# Tuning an antibody against an archaeal toxin-antitoxin protein, one side chain at a time

The target is the cytotoxic translational repressor of an archaeal toxin-antitoxin stability system: MFSVSLHPDVVKFLDRLAEPDRKRCVDVLKKLKEDPFTPRSGVDIKKLKGEKRVMYRLRIGDYRFEYFVEGNSVYVVEAFKRSRGYRK

The starting binder is an antibody Fv, a pair of heavy and light variable domains: VH: EVQLVESGAEVKKPGSSVKVSCKASGGPFDALLYSWVRQAPGQGLEWMGRIDLSSGTTRYAQKFQGRVTITADESTSTAYMELSSLRSEDTAVYYCARGLAFPELVVMDYWGQGTTVTVSS VL: QSALTQPASVSGSLGQSVTISCTGTSSDVGRLDYVSWYQQHPGKAPNLMIYDSNRFSGVSNRFSGSKSGNTASLTISGLQAEDEADYYCSSSGWNTPTVFGGGTKLTVL

Backbone model:
């Protein structure tokens, strides 16, 4: 199993979420402990183009969490809500 | 809005045990670490140990190894610290603190109000 | 004995700057690989101020942390009355115990 470590900015992001959204995000983030690489039901993972390090993005509703894996550790380094509203 | 609320003050006799609770609200309980830090009257901060809820792993300061047990109940978002074989020098304020680890840095960002434990005969 | 050494007290005048030092010892737990700083007012729980050299959320830019060799420093500029408190450095790693320095009482004159 992998450990999941959250950057302080990611924890701050989670701290500001309403309780239902925070719980949903944490529950899905914990599933990275089993397999942080493979997209599967309820775990929407996308491998990102990285220049120096392989990066992944976990999508949870409107929320995005970006991470990399080193050894047996998942490092979640960025969290944000997707942008809305623009077409073109 | 992150809040850690500890159980009330305790008066204990030498040789007994104390178990302090720390209920967390407003943050991601299951993904973080919880440390226990004590402070004897007029003294500095003394780290006792932590539990990492992401892995279930505990780590204790050598001084307390064998006397301290740190546990958590995810269903109630509550961490616990039990200290056994109490002596008068264990009289202190006991703080719980929420921990962050990244990448290997461990810090305590939010603290409980402290629980006074008095050990006297 | 703490593996991190701090001066017992420092003082500074309103509006001036003060630096509090934190020096590691020769033990593994006293190494300054990862250092954080906590402020504690009398009767209150500590508050995280600095982690590794970053300010924690909501901490004034008057507070800064740095490290050189085996010594970490907390600098507080533009001293204000509310800065009068005890300050603790701490060293910690994921696989190591957390260690606190002995604490420094800051008096604002």
């Amino acid at each position: 199993m992998f450990s999941v470590s959250l950057h302080p900015d990611v924890v701050k992001f989670l701290d500001r979420l309403a309780e239902p959204d925070r719980k949903r995000c944490v529950d899905v983030l914990k599933k990275l402990k089993e397999d942080p690489f493979t997209p599967r039901s309820g775990v929407d993972i996308k491998k990102l183009k990285g220049e120096k390090r392989v990066m992944y993005r976990l999508r949870i509703g409107d929320y995005r969490f970006e991470y990399f894996v080193e050894g047996n550790s998942v490092y979640v380094v960025e969290a944000f809500k997707r942008s809305r509203g623009y077409r073109k | 809005e992150v809040q850690l609320v500890e159980s009330g003050a305790e008066v204990k006799k030498p040789g007994s045990s104390v178990k302090v609770s720390c209920k967390a609200s407003g943050g991601p309980f299951d993904a973080l670490l919880y440390s226990w830090v004590r402070q004897a009257p007029g003294q500095g901060l003394e780290w006792m140990g932590r539990i990492d809820l992401s892995s279930g792993t505990t780590r204790y300061a050598q001084k307390f190894q064998g006397r301290v047990t740190i546990t958590a109940d995810e269903s109630t978002s509550t961490a616990y610290m039990e200290l056994s074989s109490l002596r008068s020098e264990d009289t202190a304020v006991y703080y719980c603190a929420r921990g962050l680890a990244f990448p290997e840095l461990v810090v305590m960002d939010y603290w409980g109000q402290g629980t006074t434990v008095t050990v006297s005969s | 004995q703490s593996a991190l050494t701090q001066p017992a007290s420092v003082s500074g005048s309103l509006g001036q700057s003060v630096t509090i030092s934190c020096t590691g010892t020769s033990s593994d737990v006293g190494r300054l690989d990862y250092v954080s700083w906590y402020q504690q007012h009398p009767g209150k729980a500590p508050n995280l101020m600095i982690y590794d050299s970053n300010r924690f959320s909501g901490v004034s830019n008057r507070f800064s942390g740095s490290k050189s060799g085996n010594t970490a420093s907390l600098t507080i500029s533009g001293l204000q009355a509310e800065d009068e408190a005890d300050y603790y450095c701490s060293s910690s790693g994921w696989n190591t115990p957390t260690v606190f320095g002995g604490g420094t009482k800051l008096t604002v004159l």

The site on the target combines helices and strands. The helices offer nonpolar residues such as Pro8, Val11, Leu14 and Val26 among charged ones, including Lys12, Asp15 and Lys30. The strands contribute Ser3 through Leu6 and Tyr75 through Val77.

Antibody residues are labelled heavy or light, and numbering runs sequentially along each chain. Every structure and outcome here is computed, so what is said about binding is a prediction and never a measurement. Each mutant makes one change to the running best, which at first is the starting design.

## Leucine in place of heavy Arg98

With leucine in place of heavy Arg98, in CDR-H3, predicted affinity decreases sharply. The arginine forms a salt bridge with target Asp15, which an uncharged leucine cannot do, and the mutant has no reliable placement on the target. The charge pair is probably an important anchor, and the arginine stays.

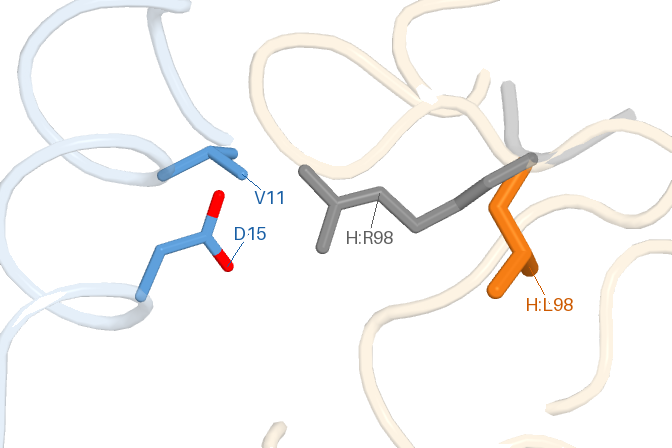
Leucine in place of heavy Arg98, overlaid on the earlier pose near target Val11 and Asp15, with the old side chain gray, the new one orange and target residues blue. Here and below, any dashes link polar atoms that lie close in one sampled model; the text counts only contacts that most of the models share.

## Tyrosine in place of heavy Asp109

Tyrosine in place of heavy Asp109, also in CDR-H3, brings a large decrease in predicted affinity. The aspartate lies near target Asp15, so removing its negative charge might seem helpful, yet the modelled complex becomes uncertain. The contacts do not explain this. Perhaps the aspartate supports the loop's shape, or the ring is too bulky.

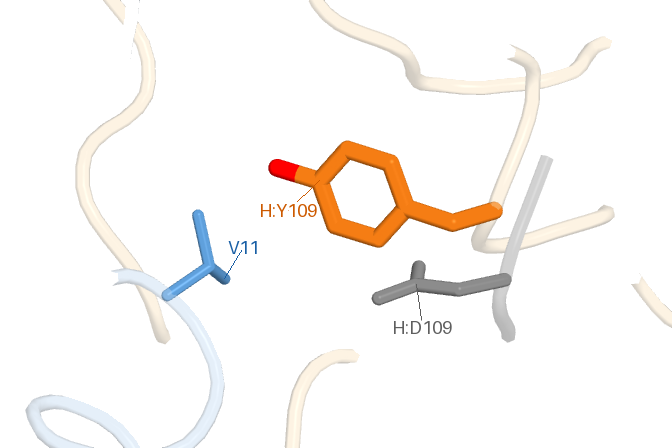
Tyrosine in place of heavy Asp109, with target Val11.

## Glutamate in place of heavy Leu53

Predicted affinity decreases with glutamate in place of heavy Leu53, in CDR-H2. The leucine only grazes target Lys33. Glutamate could in principle pair with that lysine, but no dependable binding arrangement emerges. The leucine may matter more for the antibody's own packing than for its target contact.

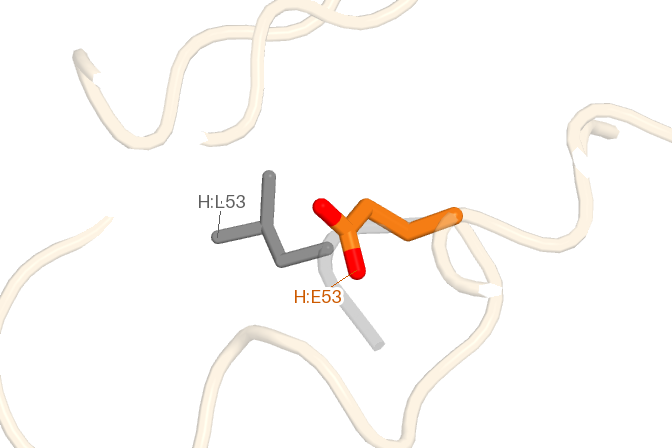
Glutamate in place of heavy Leu53, with no target residue near enough to be drawn.

## Isoleucine in place of heavy Phe102

Putting isoleucine in place of heavy Phe102 decreases predicted affinity steeply. This CDR-H3 phenylalanine rests against target Ser5, Leu6, His7 and Pro8 and reaches across to Tyr75 and Val77. With isoleucine, the antibody's position is in doubt. Both side chains are hydrophobic, so the patch likely needs the ring's reach and flat face as well.

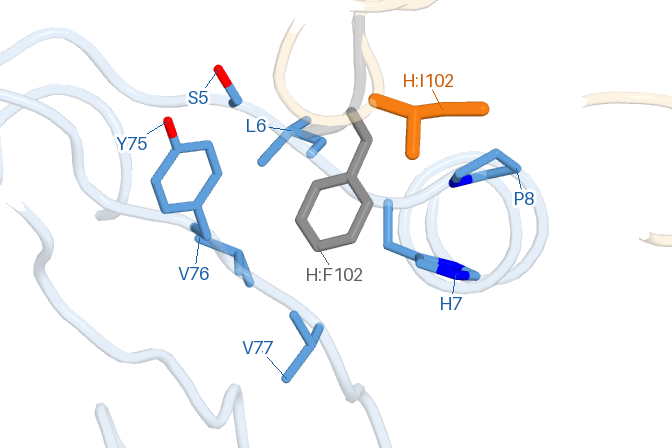
Isoleucine in place of heavy Phe102, with target Ser5 through Pro8 and Tyr75 through Val77.

## Tryptophan in place of heavy Ala31

In CDR-H1, tryptophan in place of heavy Ala31 decreases predicted affinity. The alanine makes glancing contact with target Val4, Leu6 and Val26, suggesting spare room beside a hydrophobic surface. The mutant, however, settles into no trustworthy pose. Tryptophan's rigid double ring may be more than the space can take.

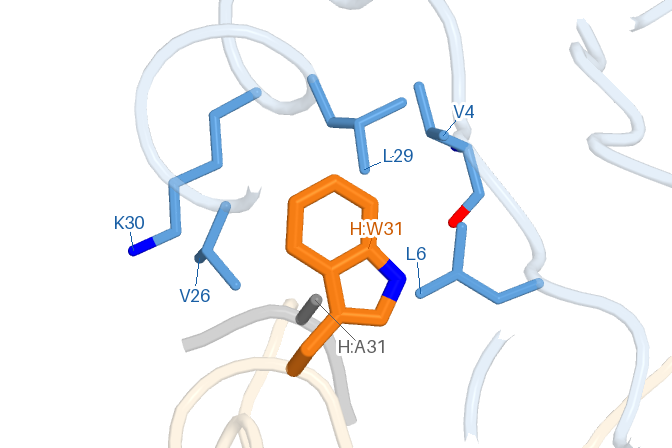
Tryptophan in place of heavy Ala31, with target Val4, Leu6, Val26, Leu29 and Lys30.

## Tryptophan in place of heavy Leu100

With tryptophan in place of heavy Leu100, in CDR-H3, predicted affinity increases sharply, and this mutant becomes the running best. The leucine lies against target Pro8 and Val11, and the tryptophan keeps those same partners. The gain plausibly comes from covering them more fully, since a broad aromatic face stacks well against a proline ring and can bury more nonpolar surface.

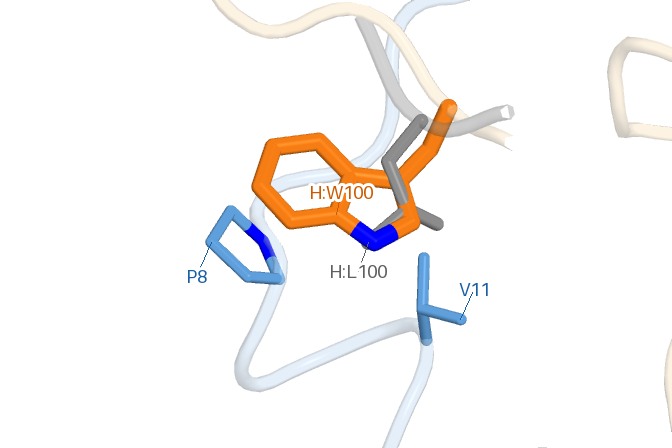
Tryptophan in place of heavy Leu100, with target Pro8 and Val11.

## Isoleucine in place of heavy Pro28

Predicted affinity increases with isoleucine in place of heavy Pro28, in CDR-H1. The proline contacts target Leu14. Isoleucine keeps that contact, extends to target Val26 and forms a backbone hydrogen bond with target Asp15. Nearby, heavy Asp30 now meets target Val26 too.

Proline has no backbone amide hydrogen to donate, so the change may help both by supplying one and by adding hydrophobic reach. It joins heavy Trp100 in the running best.

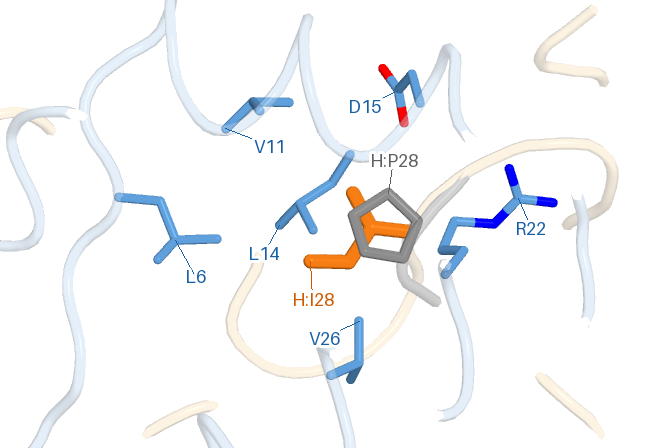
Isoleucine in place of heavy Pro28, with target residues including Leu14, Asp15 and Val26.

## Tyrosine in place of heavy Phe102

Tyrosine in place of heavy Phe102 leads to a decrease in predicted affinity. The new ring still meets target His7 and Pro8, but loses the phenylalanine's contacts with target Ser5, Leu6, Tyr75 and Val77. The only chemical addition is a hydroxyl group, which may be hard to fit or bury here and so displace the ring.

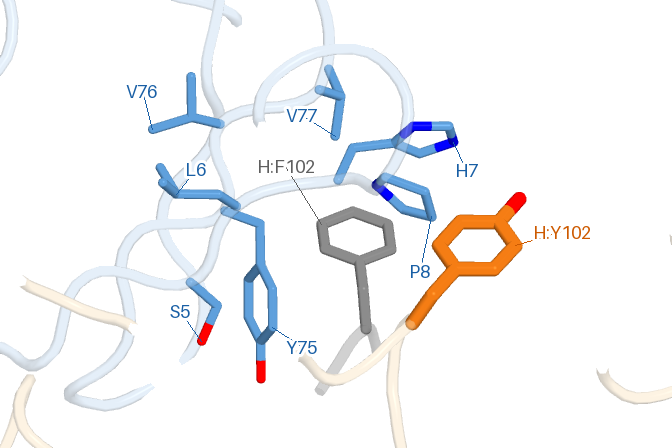
Tyrosine in place of heavy Phe102, beside target Ser5 through Pro8 and Tyr75 through Val77.

## Valine in place of heavy Phe102

The mutant with valine in place of heavy Phe102 shows a large decrease in predicted affinity. Of the ring's target partners, only His7 and Pro8 remain, probably because valine is too short to reach the strands. Heavy Ala31 picks up a contact with target Leu6, but that evidently does not compensate.

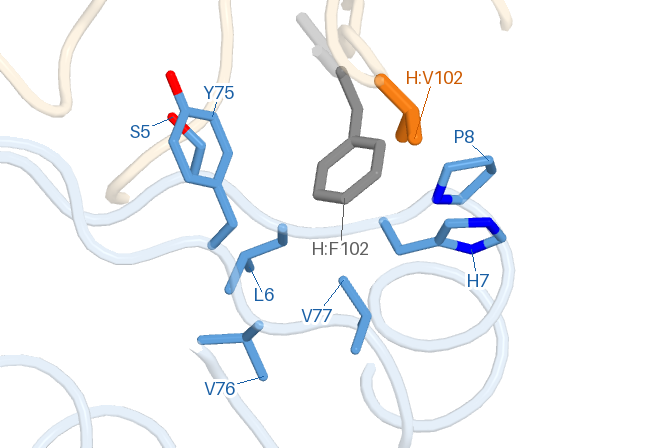
Valine in place of heavy Phe102, with target Ser5 through Pro8 and Tyr75 through Val77.

## Aspartate in place of light Ser57

Aspartate in place of light Ser57, in CDR-L2, leaves predicted affinity about the same. The serine just brushes target Lys12, whereas the aspartate sits against it and forms salt bridges with target Lys12 and Arg16. Charge pairs at an interface's edge often gain little, because each partner must give up some interaction with water, and that may apply here. The running best keeps its serine.

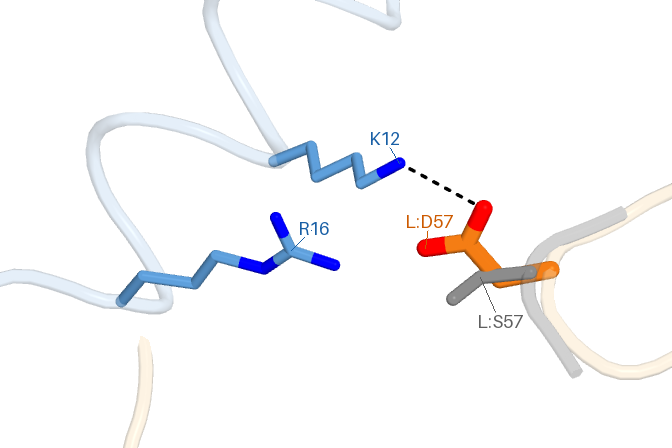
Aspartate in place of light Ser57, with target Lys12 and Arg16.

## Leucine in place of heavy Phe102

Predicted affinity decreases greatly with leucine in place of heavy Phe102. Like valine, leucine holds on to target His7 and Pro8 while giving up the strand contacts. Isoleucine, valine and leucine all cost a great deal and tyrosine costs less, which suggests that this spot prefers an aromatic ring, ideally one without a polar tip.

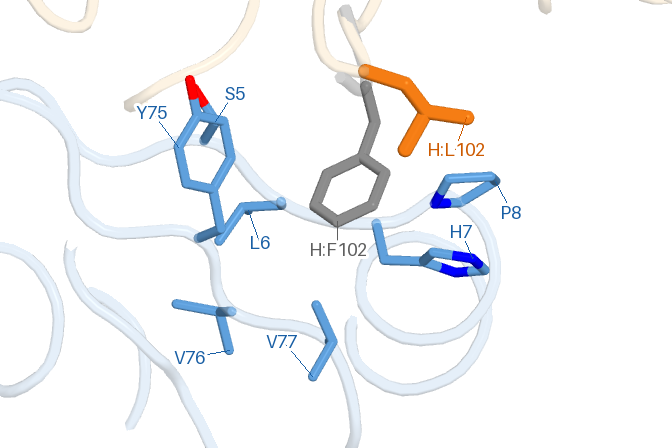
Leucine in place of heavy Phe102, alongside target Ser5 through Pro8 and Tyr75 through Val77.

## Aspartate in place of heavy Ile28

With aspartate in place of heavy Ile28, predicted affinity decreases steeply. The isoleucine nestles against target Leu14 and Val26 while its backbone bonds to target Asp15, but the mutant cannot be placed with any certainty. Aspartate also has a backbone amide hydrogen, so that alone seems insufficient. Its charge is probably a poor match for a hydrophobic patch with an acidic neighbor.

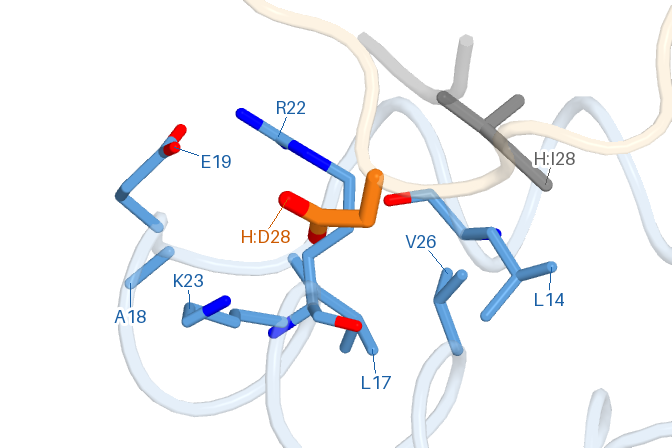
Aspartate in place of heavy Ile28, overlaid on the earlier pose, with target residues including Leu14, Arg22 and Val26.

## Leucine in place of heavy Tyr110

Leucine in place of heavy Tyr110, at the end of CDR-H3, produces a large decrease in predicted affinity. The tyrosine only skims target Asp15, and the leucine has no consistent target contact. Elsewhere, light Ser57 gains a hydrogen bond to target Lys12, and heavy Asp109 no longer sits close to target Asp15. These seemingly favorable shifts leave the result unexplained, although the tyrosine may brace neighboring antibody residues.

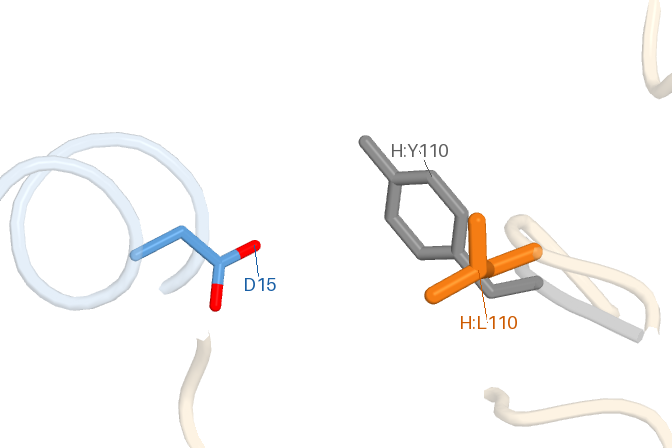
Leucine in place of heavy Tyr110, with target Asp15.

## Tyrosine in place of heavy Leu32

Back in CDR-H1, tyrosine in place of heavy Leu32 decreases predicted affinity sharply. The leucine leans on target Val11, while the mutant yields no well-defined complex. Heavy Trp100 touches the same valine, so space may be too tight for a longer, stiffer side chain.

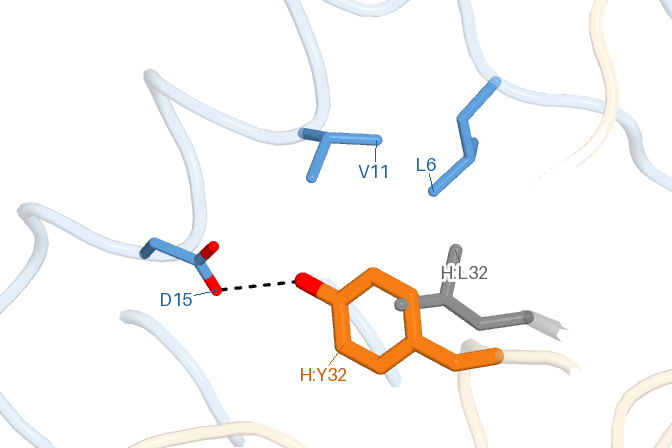
Tyrosine in place of heavy Leu32, with target Leu6, Val11 and Asp15.

## Tyrosine in place of heavy Arg98

Putting tyrosine in place of heavy Arg98 greatly decreases predicted affinity. The salt bridge to target Asp15 is no longer possible, and the binding pose becomes unreliable. Tyrosine can donate a hydrogen bond, but like leucine it has no positive charge. Both mutants point to that charge as arginine's likely contribution.

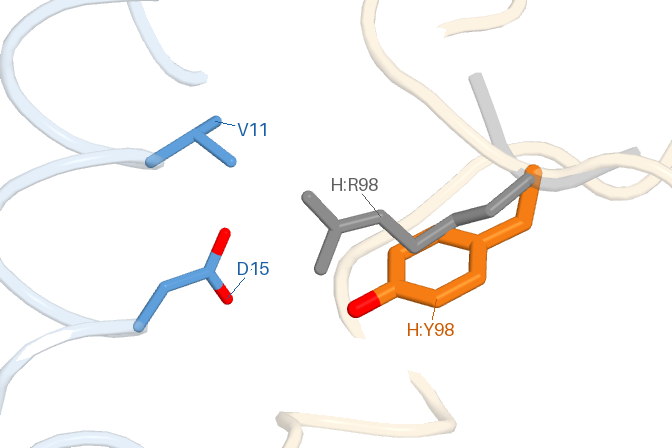
Tyrosine in place of heavy Arg98, overlaid on the earlier pose near target Val11 and Asp15.

## Tyrosine in place of heavy Ala31

Predicted affinity is essentially unchanged with tyrosine in place of heavy Ala31. In the running best, the alanine has just a faint contact with target Val4. Tyrosine presses against target Val4, Leu6, Val26, Leu29 and Lys30, and hydrogen bonds to the target backbone at Val26 and Lys30. The cost of fitting a large ring and burying its hydroxyl may cancel those gains. The change is not carried forward.

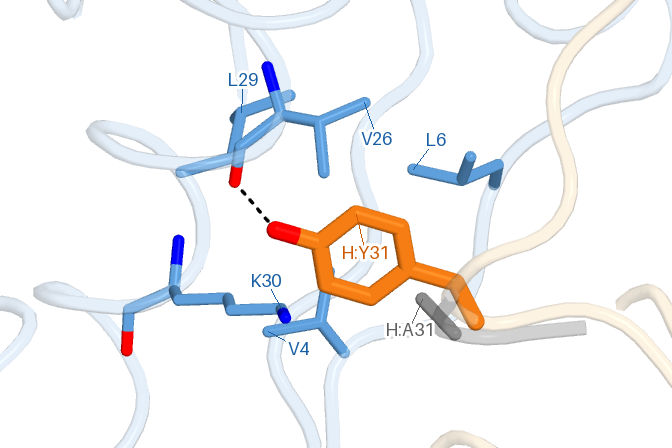
Tyrosine in place of heavy Ala31, with target Val4, Leu6, Val26, Leu29 and Lys30.

## Leucine in place of heavy Ala31

Leucine in place of heavy Ala31 increases predicted affinity, and the change enters the running best. Where alanine hardly reaches target Val4, leucine fits against target Val4, Leu6 and Lys30. A flexible, medium-sized hydrophobic side chain appears to fill this space without the possible crowding of tyrosine or tryptophan, though tryptophan is tested only in the starting design.

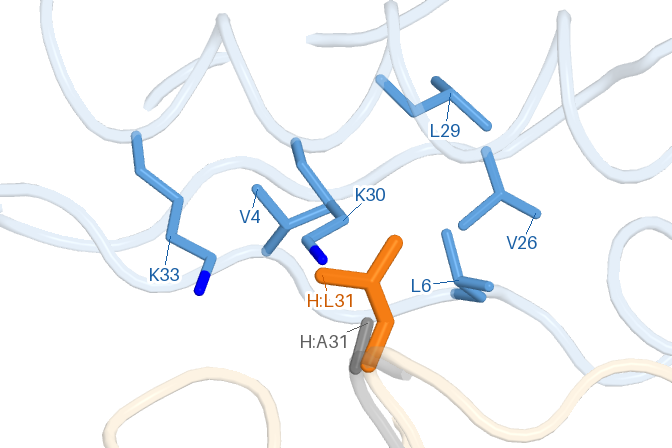
Leucine in place of heavy Ala31, with target residues including Val4, Leu6 and Lys30.

## The overall best design

The overall best has isoleucine in place of heavy Pro28, leucine in place of heavy Ala31 and tryptophan in place of heavy Leu100. Its predicted affinity is far higher than the starting design's, and its interface is modelled with confidence.

Its sequence is: VH: EVQLVESGAEVKKPGSSVKVSCKASGGIFDLLLYSWVRQAPGQGLEWMGRIDLSSGTTRYAQKFQGRVTITADESTSTAYMELSSLRSEDTAVYYCARGWAFPELVVMDYWGQGTTVTVSS VL: QSALTQPASVSGSLGQSVTISCTGTSSDVGRLDYVSWYQQHPGKAPNLMIYDSNRFSGVSNRFSGSKSGNTASLTISGLQAEDEADYYCSSSGWNTPTVFGGGTKLTVL

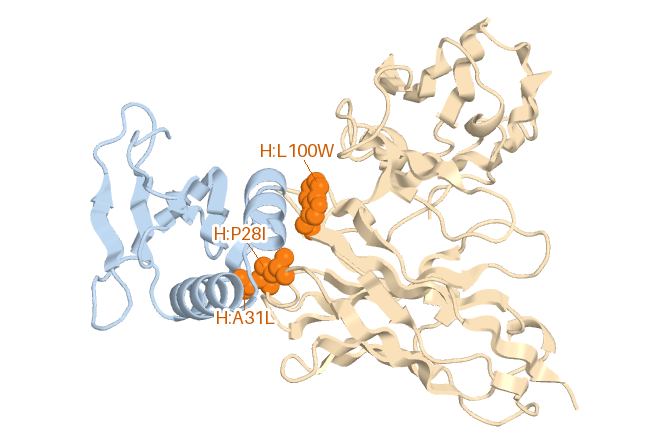
The whole final complex, with the target pale blue, the antibody pale orange and the side chains that differ from the start as orange spheres.

## What this target wants from a binder

The predictions favor an interface carried by the heavy chain. In CDR-H3, that means a broad aromatic at heavy position 100 over target Pro8 and Val11, phenylalanine at heavy 102 reaching the strands, and arginine at heavy 98 paired with target Asp15.

In CDR-H1, they favor medium-sized aliphatic side chains: heavy Ile28 against target Leu14 and Val26, heavy Leu31 against target Val4, Leu6 and Lys30, and heavy Leu32 against target Val11. Heavy Asp30 and Glu74 also form modelled salt bridges with target Lys30, though no mutant tests their worth.

The same predictions argue against an acidic residue at heavy 28, a neutral one at heavy 98, tryptophan at heavy 31, tyrosine at heavy 32, and an aliphatic or hydroxyl-tipped replacement for heavy Phe102. They also favor keeping heavy Leu53, Asp109 and Tyr110, however dispensable their target contacts look. Extra salt bridges and hydrogen bonds do not necessarily help: the increases in predicted affinity here come from hydrophobic side chains that appear to match the size and shape of the surface they cover.